Q: What are the target and the starting design?

A: The target is SixA, a putative phosphohistidine phosphatase from Chlorobiaceae, and the design is an 89-residue minibinder. All structures and binding outcomes here are computed, not measured.

Q: Here is the target sequence: MKTLYLVRHAKSSWENALQSDFDRPLNERGLKSAPLMAELLKGKNVTPDMIVSSPANRAITTAGIFAGILGYPVEKIMQNMEIYTGRNSALLQIVQTLPDNCSSAVLFGHNPVMTDFSNFMTGEHLDNMVTCGVVRIDMDNCSWKDACERSGKLVWYEYPKKHE

And the starting binder: EEIYLAGLPVEEILEIVNEHELEELEDVLDEYGIDSELKEEDDDNAVLYASDDPELNEDGKLVATMVILRFNNEDGEWKVKVEEEEEVV

A model of the two together, with the target as the first chain:
């Protein structure tokens, strides 16, 4: 069984109007909700074998907070620009190329693609993943390369507002 | 010309905003895929920054939309108007 977690980055800041979108940081709410959601995953005994993130500041910062709390080495977080710029096919290719000695992976990214990819993988109809929302998808496949449309089951969707 | 944020025309965003209290807006807009931050300027004035995430357009350029909404308290009621709309990278 392979387990895929999809995470939308935590809330970001508009305090510095001169920053590019790529460099826009988390805001104070985002800095509170990211540890809260990471502790939720720790309480569920989530131990990711691999973390892949968009390199945009808000996404990689969220991933770093999760990694620290989950005991994942921050320097091992893989960054992939296609999570920032891509669509379902790019995310599917990332999943299909995950090493088979990894049983679980976490992807940190952006909407609408995180919501769209969750629905693509599961056949569900989530309206939208909120910031710092986390989706767990289980796949009964023996290999990541077999990931395809509707190959996963939506196990749960958790988000900060449910756990304040 | 009509501007869209996370697939919604700005007019629909104004309708959504008018249905909720100021302190709810960041969470409500998040449910529509719109990241936002409310800044209270004083007791009678607030500003909401709202954006979607960047996507590639038809020309292969990475584009996001930002909308700035201004709130003024008039006669005990909050009124909203669009202060700025733009495409950003």
């Amino acid at each position: 069984m392979k387990t895929l977690y999809l995470v939308r980055h935590a809330k970001s800041s508009w305090e510095n109007a001169l920053q590019s979108d790529f460099d826009r940081p988390l805001n104070e709410r985002g800095l509170k909700s990211a540890p809260l959601m990471a502790e939720l995953l720790k309480g569920k005994n989530v131990t990711p074998d691999m973390i892949v993130s968009s390199p945009a500041n808000r996404a990689i910062t969220t991933a770093g907070i999760f990694a620290g709390i989950l005991g994942y080495p921050v320097e091992k977080i893989m960054q992939n620009m296609e999570i920032y710029t891509g669509r379902n096919s790019a995310l599917l290719q990332i999943v299909q190329t995950l090493p088979d000695n990894c049983s679980s992976a976490v992807l940190f990214g952006h909407n609408p693609v995180m919501t769209d990819f969750s629905n693509f993988m599961t056949g569900e109809h989530l309206d939208n993943m909120v910031t710092c929302g986390v989706v767990r998808i289980d796949m009964d496949n023996c290999s990541w390369k077999d990931a395809c449309e509707r190959s996963g089951k939506l196990v749960w969707y958790e988000y900060p507002k449910k756990h304040e | 010309e009509e501007i869209y944020l996370a697939g919604l025309p700005v007019e629909e965003i104004l309708e959504i905003v008018n249905e909720h209290e100021l302190e709810e807006l960041e969470d409500v807009l998040d449910e529509y895929g719109i990241d936002s931050e409310l800044k209270e300027e004083d007791d009678d004035n607030a500003v909401l920054y709202a954006s979607d995430d960047p996507e590639l357009n038809e020309d292969g350029k990475l584009v996001a939309t930002m909308v700035i909404l201004r709130f003024n308290n008039e006669d005990g009621e909050w009124k909203v108007k669009v202060e700025e709309e733009e495409e950003v990278v």

How do they sit together?

A: The binder sets acidic side chains against a basic surface. Its second helix brings E26, D27 and D30 to target R29, K161, R8 and K11. Binder D35 pairs with target K11 and R24, and binder loop residue D53 with target R58. Binder strand residues Y49, S51 and M66 gather around target W14, while binder P54 and L62 rest against target Y84.

Q: What does L62P, in the binder's fourth strand, do?

A: It is predicted to be beneficial, and this design becomes the parent for the next step. Proline lies against target Y84 and T85 just as leucine does, so the contacts don't explain the gain. Its ring may restrain the backbone in a useful shape.

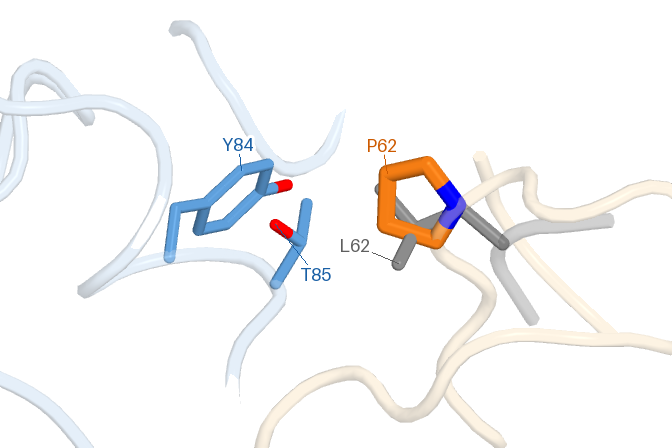
L62P beside target Y84 and T85, with the old side chain in gray, the new in orange and target residues in blue. These views use one predicted model apiece and draw its polar contacts as dashes; some don't hold up in repeat predictions, and the text doesn't count them.

Q: What about D52P in a loop, with P54V in the third strand?

A: The pair is predicted to bind far more weakly, so the parent stays. Binder position 52 has no lasting target contact either way. Valine keeps proline's contact with target Y84, reaches H110 and forms a backbone hydrogen bond with N111. Elsewhere, binder E26 loses a backbone hydrogen bond to target K11. These mixed changes don't explain so large a drop.

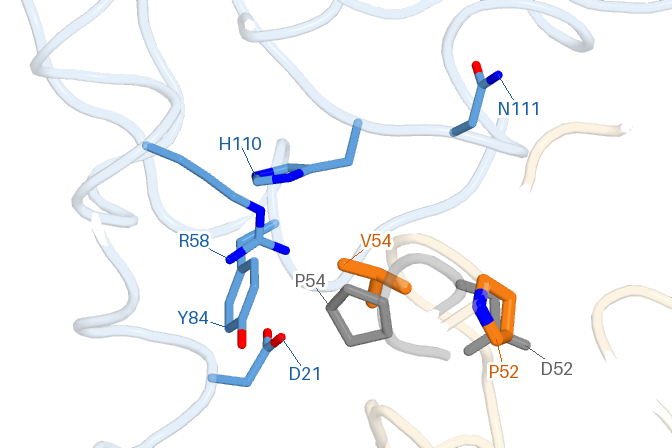
P54V and D52P with target D21, R58, Y84, H110 and N111.

Q: And D30N in the second helix, with L56F in the third strand?

A: This design is predicted to bind worse and is dropped. Asparagine keeps the hydrogen bonding to target T131 but, being uncharged, loses the salt bridges to R8 and K11. Phenylalanine meets target T85 as leucine does. The lost charge is a plausible cause, though neither substitution is isolated.

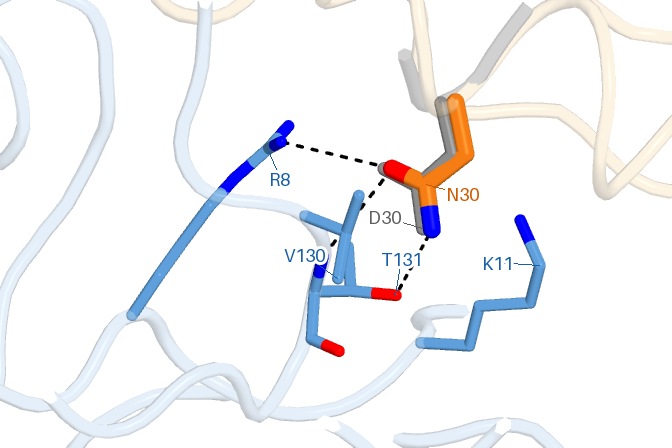
D30N with target R8, K11, V130 and T131.

Q: How does P54V fare alone?

A: It is predicted to be strongly deleterious, and the parent keeps proline. Valine still lies against target Y84, but contacts shift elsewhere: binder D30 loses its salt bridge to target K11, while binder D35 gains one to target R24. Proline's rigidity may help position the interface in this parent.

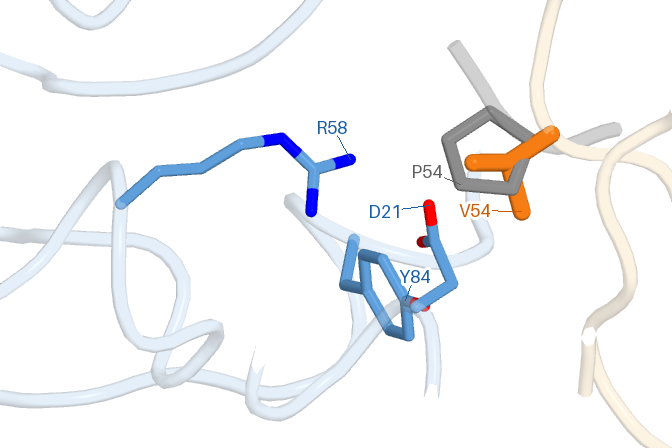
P54V with target D21, R58 and Y84.

Q: What happens when D30N, P54V, E55T and L56F come together?

A: The combination is predicted to bind more tightly, and all four are carried forward. Binder N30 again lacks the salt bridges, but the third strand engages more fully. Its V54 makes a backbone hydrogen bond with target N111, T55 settles against target P112, which glutamate only grazes, and F56 extends across target T85, G86 and R87.

Threonine and valine both favor extended backbones, so the strand may fit better as a unit. E55T is the only substitution not seen earlier, but without a separate test it cannot take the credit.

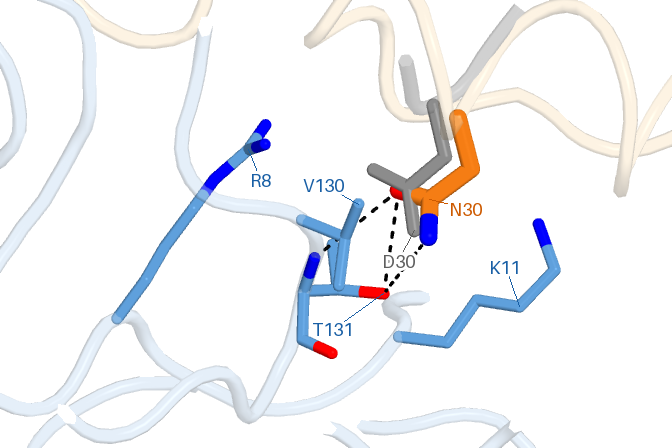
D30N with target R8, K11, V130 and T131.

Q: What comes of L22E, in the second helix, with D52I?

A: This step is predicted to be neutral, leaving the parent unchanged. Binder position 22 has no persistent target contact with either side chain. At 52, isoleucine only brushes target R8, N111 and P112, hardly more than aspartate does.

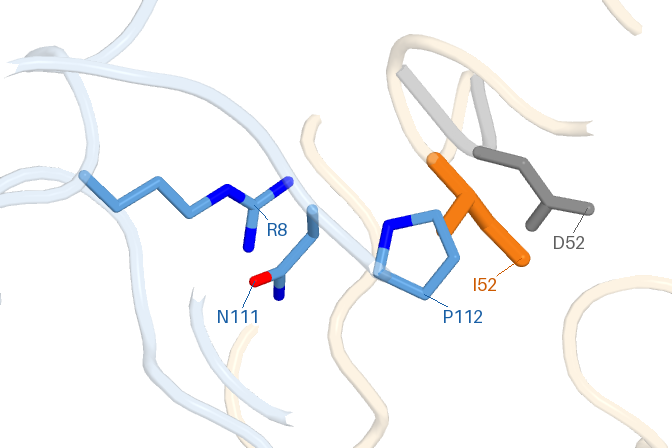
D52I with target R8, N111 and P112.

Q: How about A50Q in the second strand, with V89W at the C-terminus?

A: Much weaker binding is predicted, and neither is kept. Binder position 50 still skims target W14, and 89 still rests on target Y84. Farther away, binder E26 loses its salt bridge to target K11, and binder N30 loses contact with target V130 and the T131 backbone. The added bulk may disturb how the binder sits.

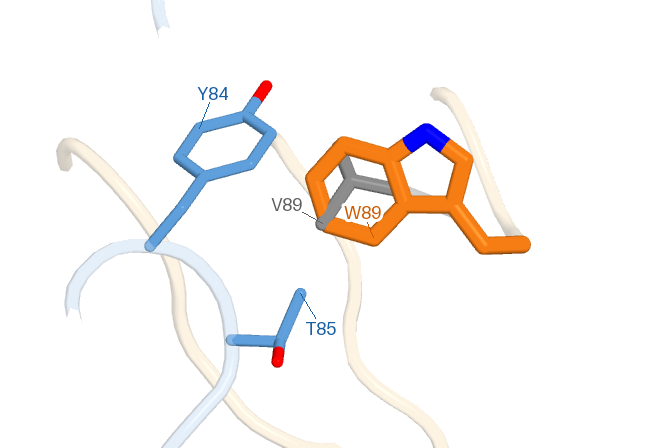
V89W with target Y84 and T85.

Q: And E37F in the first strand, with F56W?

A: Together they are predicted to bind far worse, so the parent stands. Binder E37 hydrogen-bonds to target N27 and the W14 backbone. Phenylalanine still touches W14 but cannot make those bonds. Tryptophan at binder 56 keeps target G86 and R87, adding P112 and a hydrogen bond to the T85 backbone. Losing glutamate's polar contacts is a plausible cause, but the larger ring at 56 could contribute.

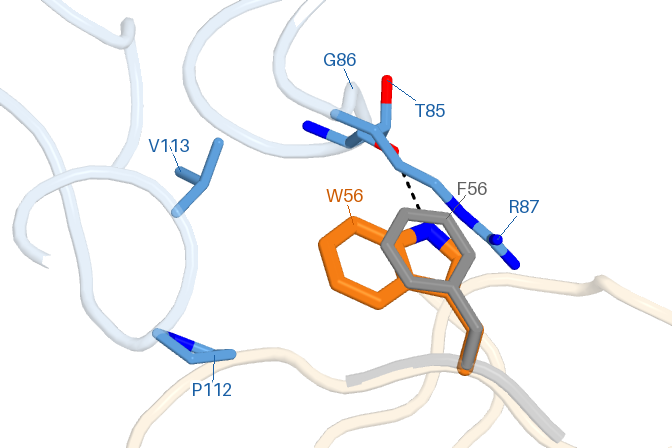
F56W with target T85, G86, R87, P112 and V113.

Q: What do E26R in the second helix and Y49T in the second strand do?

A: They are predicted to be strongly deleterious and are discarded. Binder E26 forms salt bridges with target K11 and R29, whereas arginine puts a positive charge near target R29 and K161. Threonine loses tyrosine's contact with target W14, and the whole binder shifts. Charge repulsion and lost aromatic packing may both matter.

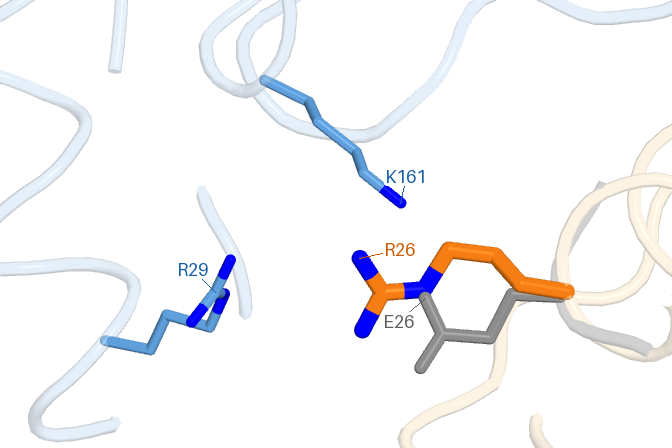
E26R with target R29 and K161, the old binder overlaid on the new pose.

Q: What about S51G in the second strand, with D53L in the following loop?

A: That design is predicted to bind more weakly and is not kept. Glycine gives up most of serine's contact with target W14. Leucine lies against target N111 and P112 but loses aspartate's salt bridge to R8 and hydrogen bonds to H9 and N111. Binder D52 takes up contacts with target R8, H9 and R58, suggesting that this pocket favors a carboxylate.

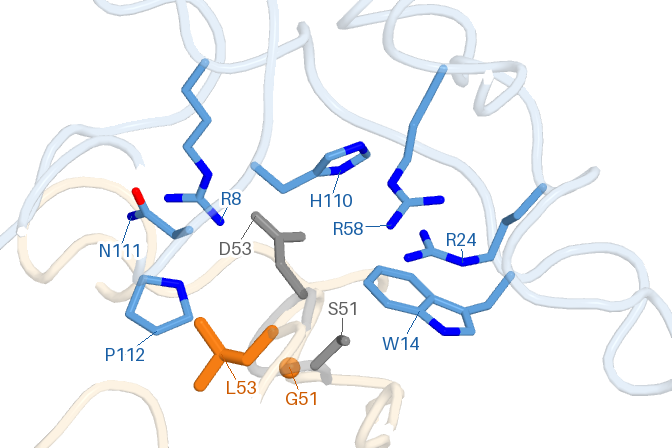
D53L and S51G with target R8, W14, R24, R58, H110, N111 and P112.

Q: How does E31L, in the second helix, turn out?

A: It is predicted to bind far worse, so glutamate stays. Both side chains only graze target V130, and leucine also brushes N128. Binder D53 loses its hydrogen bond to target H9, but the local contacts don't account for the size of the effect.

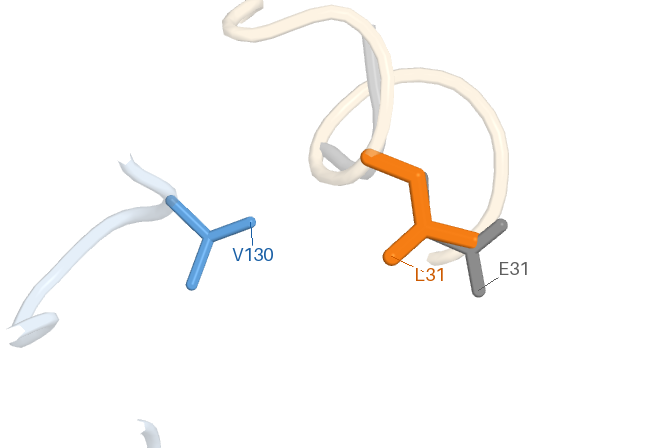
E31L with target V130.

Q: And G60Q with M66T, both in the fourth strand?

A: The pair is predicted to bind better and gives the new parent. Glutamine hydrogen-bonds to target R87, which glycine scarcely reaches, while threonine preserves methionine's contact with target W14. Binder E87 gains contact with target D21, although binder E26 loses its salt bridge to target K11. The new hydrogen bond may help, but the two substitutions cannot be separated.

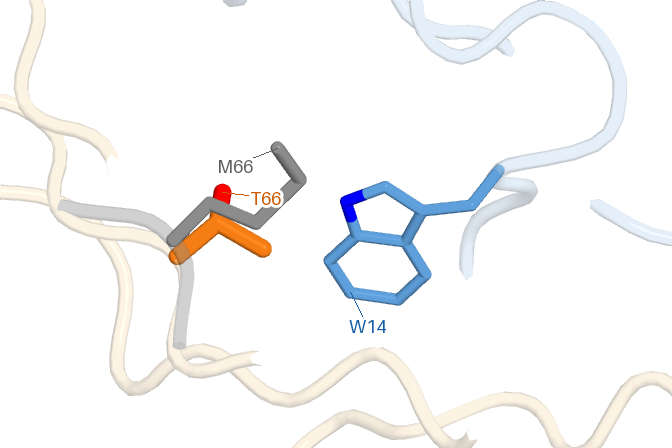
M66T with target W14.

Q: What does D53N do on its own?

A: It is predicted to be deleterious, and aspartate remains. Asparagine has nearly the same shape and keeps the hydrogen bonds to target H9 and N111, yet loses the salt bridges to R8 and R58. This suggests that the negative charge itself matters, consistent with the step containing D53L.

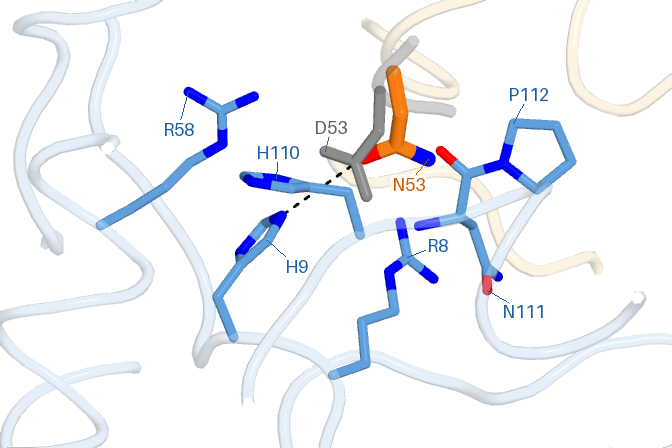
D53N with target R8, H9, R58, H110, N111 and P112.

Q: What about E31V?

A: Binding is predicted to stay about the same, and the parent is retained. Neither side chain holds a contact with the target. Glutamate therefore seems dispensable here, and lost charge alone is a poor explanation for E31L, though that step has a different parent.

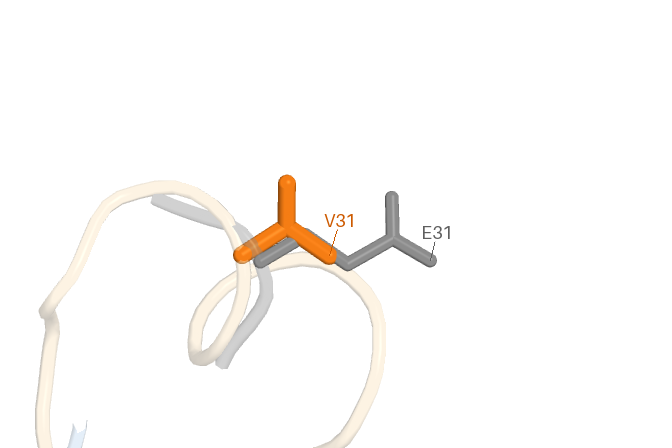
E31V, with no target residue near enough to be drawn.

Q: What follows from A6N, in a loop near the N-terminus, together with E26D, D52P and Q60D?

A: This set is predicted to bind worse and is not adopted. Binder position 6 still hydrogen-bonds to target N128, and 52 stays peripheral. Binder D26 pairs with target K11 as well as R29, and binder D60 replaces a hydrogen bond to target R87 with a salt bridge. Binder E87 loses its packing against target D21. No single cause is evident, and added salt bridges do not ensure a better prediction.

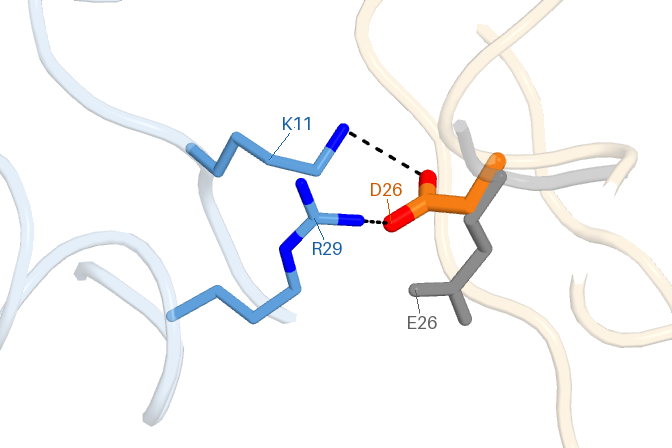
E26D with target K11 and R29.

Q: Which design is best overall?

A: The one carrying D30N, P54V, E55T, L56F, G60Q, L62P and M66T, which is predicted to bind far more tightly than the start.

Its sequence is: EEIYLAGLPVEEILEIVNEHELEELEDVLNEYGIDSELKEEDDDNAVLYASDDVTFNEDQKPVATTVILRFNNEDGEWKVKVEEEEEVV

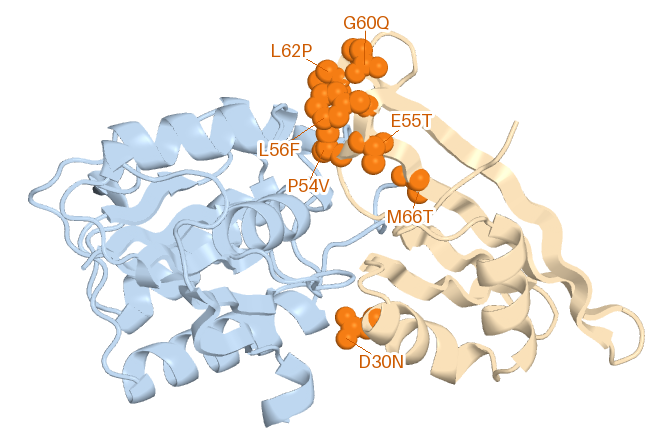
The whole final complex, with the target pale blue, the binder pale orange and side chains that differ from the start as orange spheres.

Q: What does this target want from a binder?

A: The predictions favor carboxylates facing its basic and polar groups. The clearest case is binder D53, beside target R8, H9 and R58. Binder E26 and D27 pair with target R29, binder D35 with target K11, and binder E37 hydrogen-bonds to target N27, though D27 and D35 are never varied. Binder Y49, S51 and T66 supply an aromatic ring and small side chains around target W14.

They also favor binder V54, T55 and F56, introduced together with N30, with that strand lying along target Y84, N111, P112 and R87. Proline suits binder 62, beside target T85, and glutamine at binder 60, introduced with T66, reaches target R87.

The predictions argue against removing the charge at binder 53, placing leucine at 31, or making P54V alone. Less certainly, since the evidence comes from paired substitutions, they disfavor a positive charge at binder 26, extra bulk at 37, 50, 56 or 89, and trimming the side chains at 49 and 51.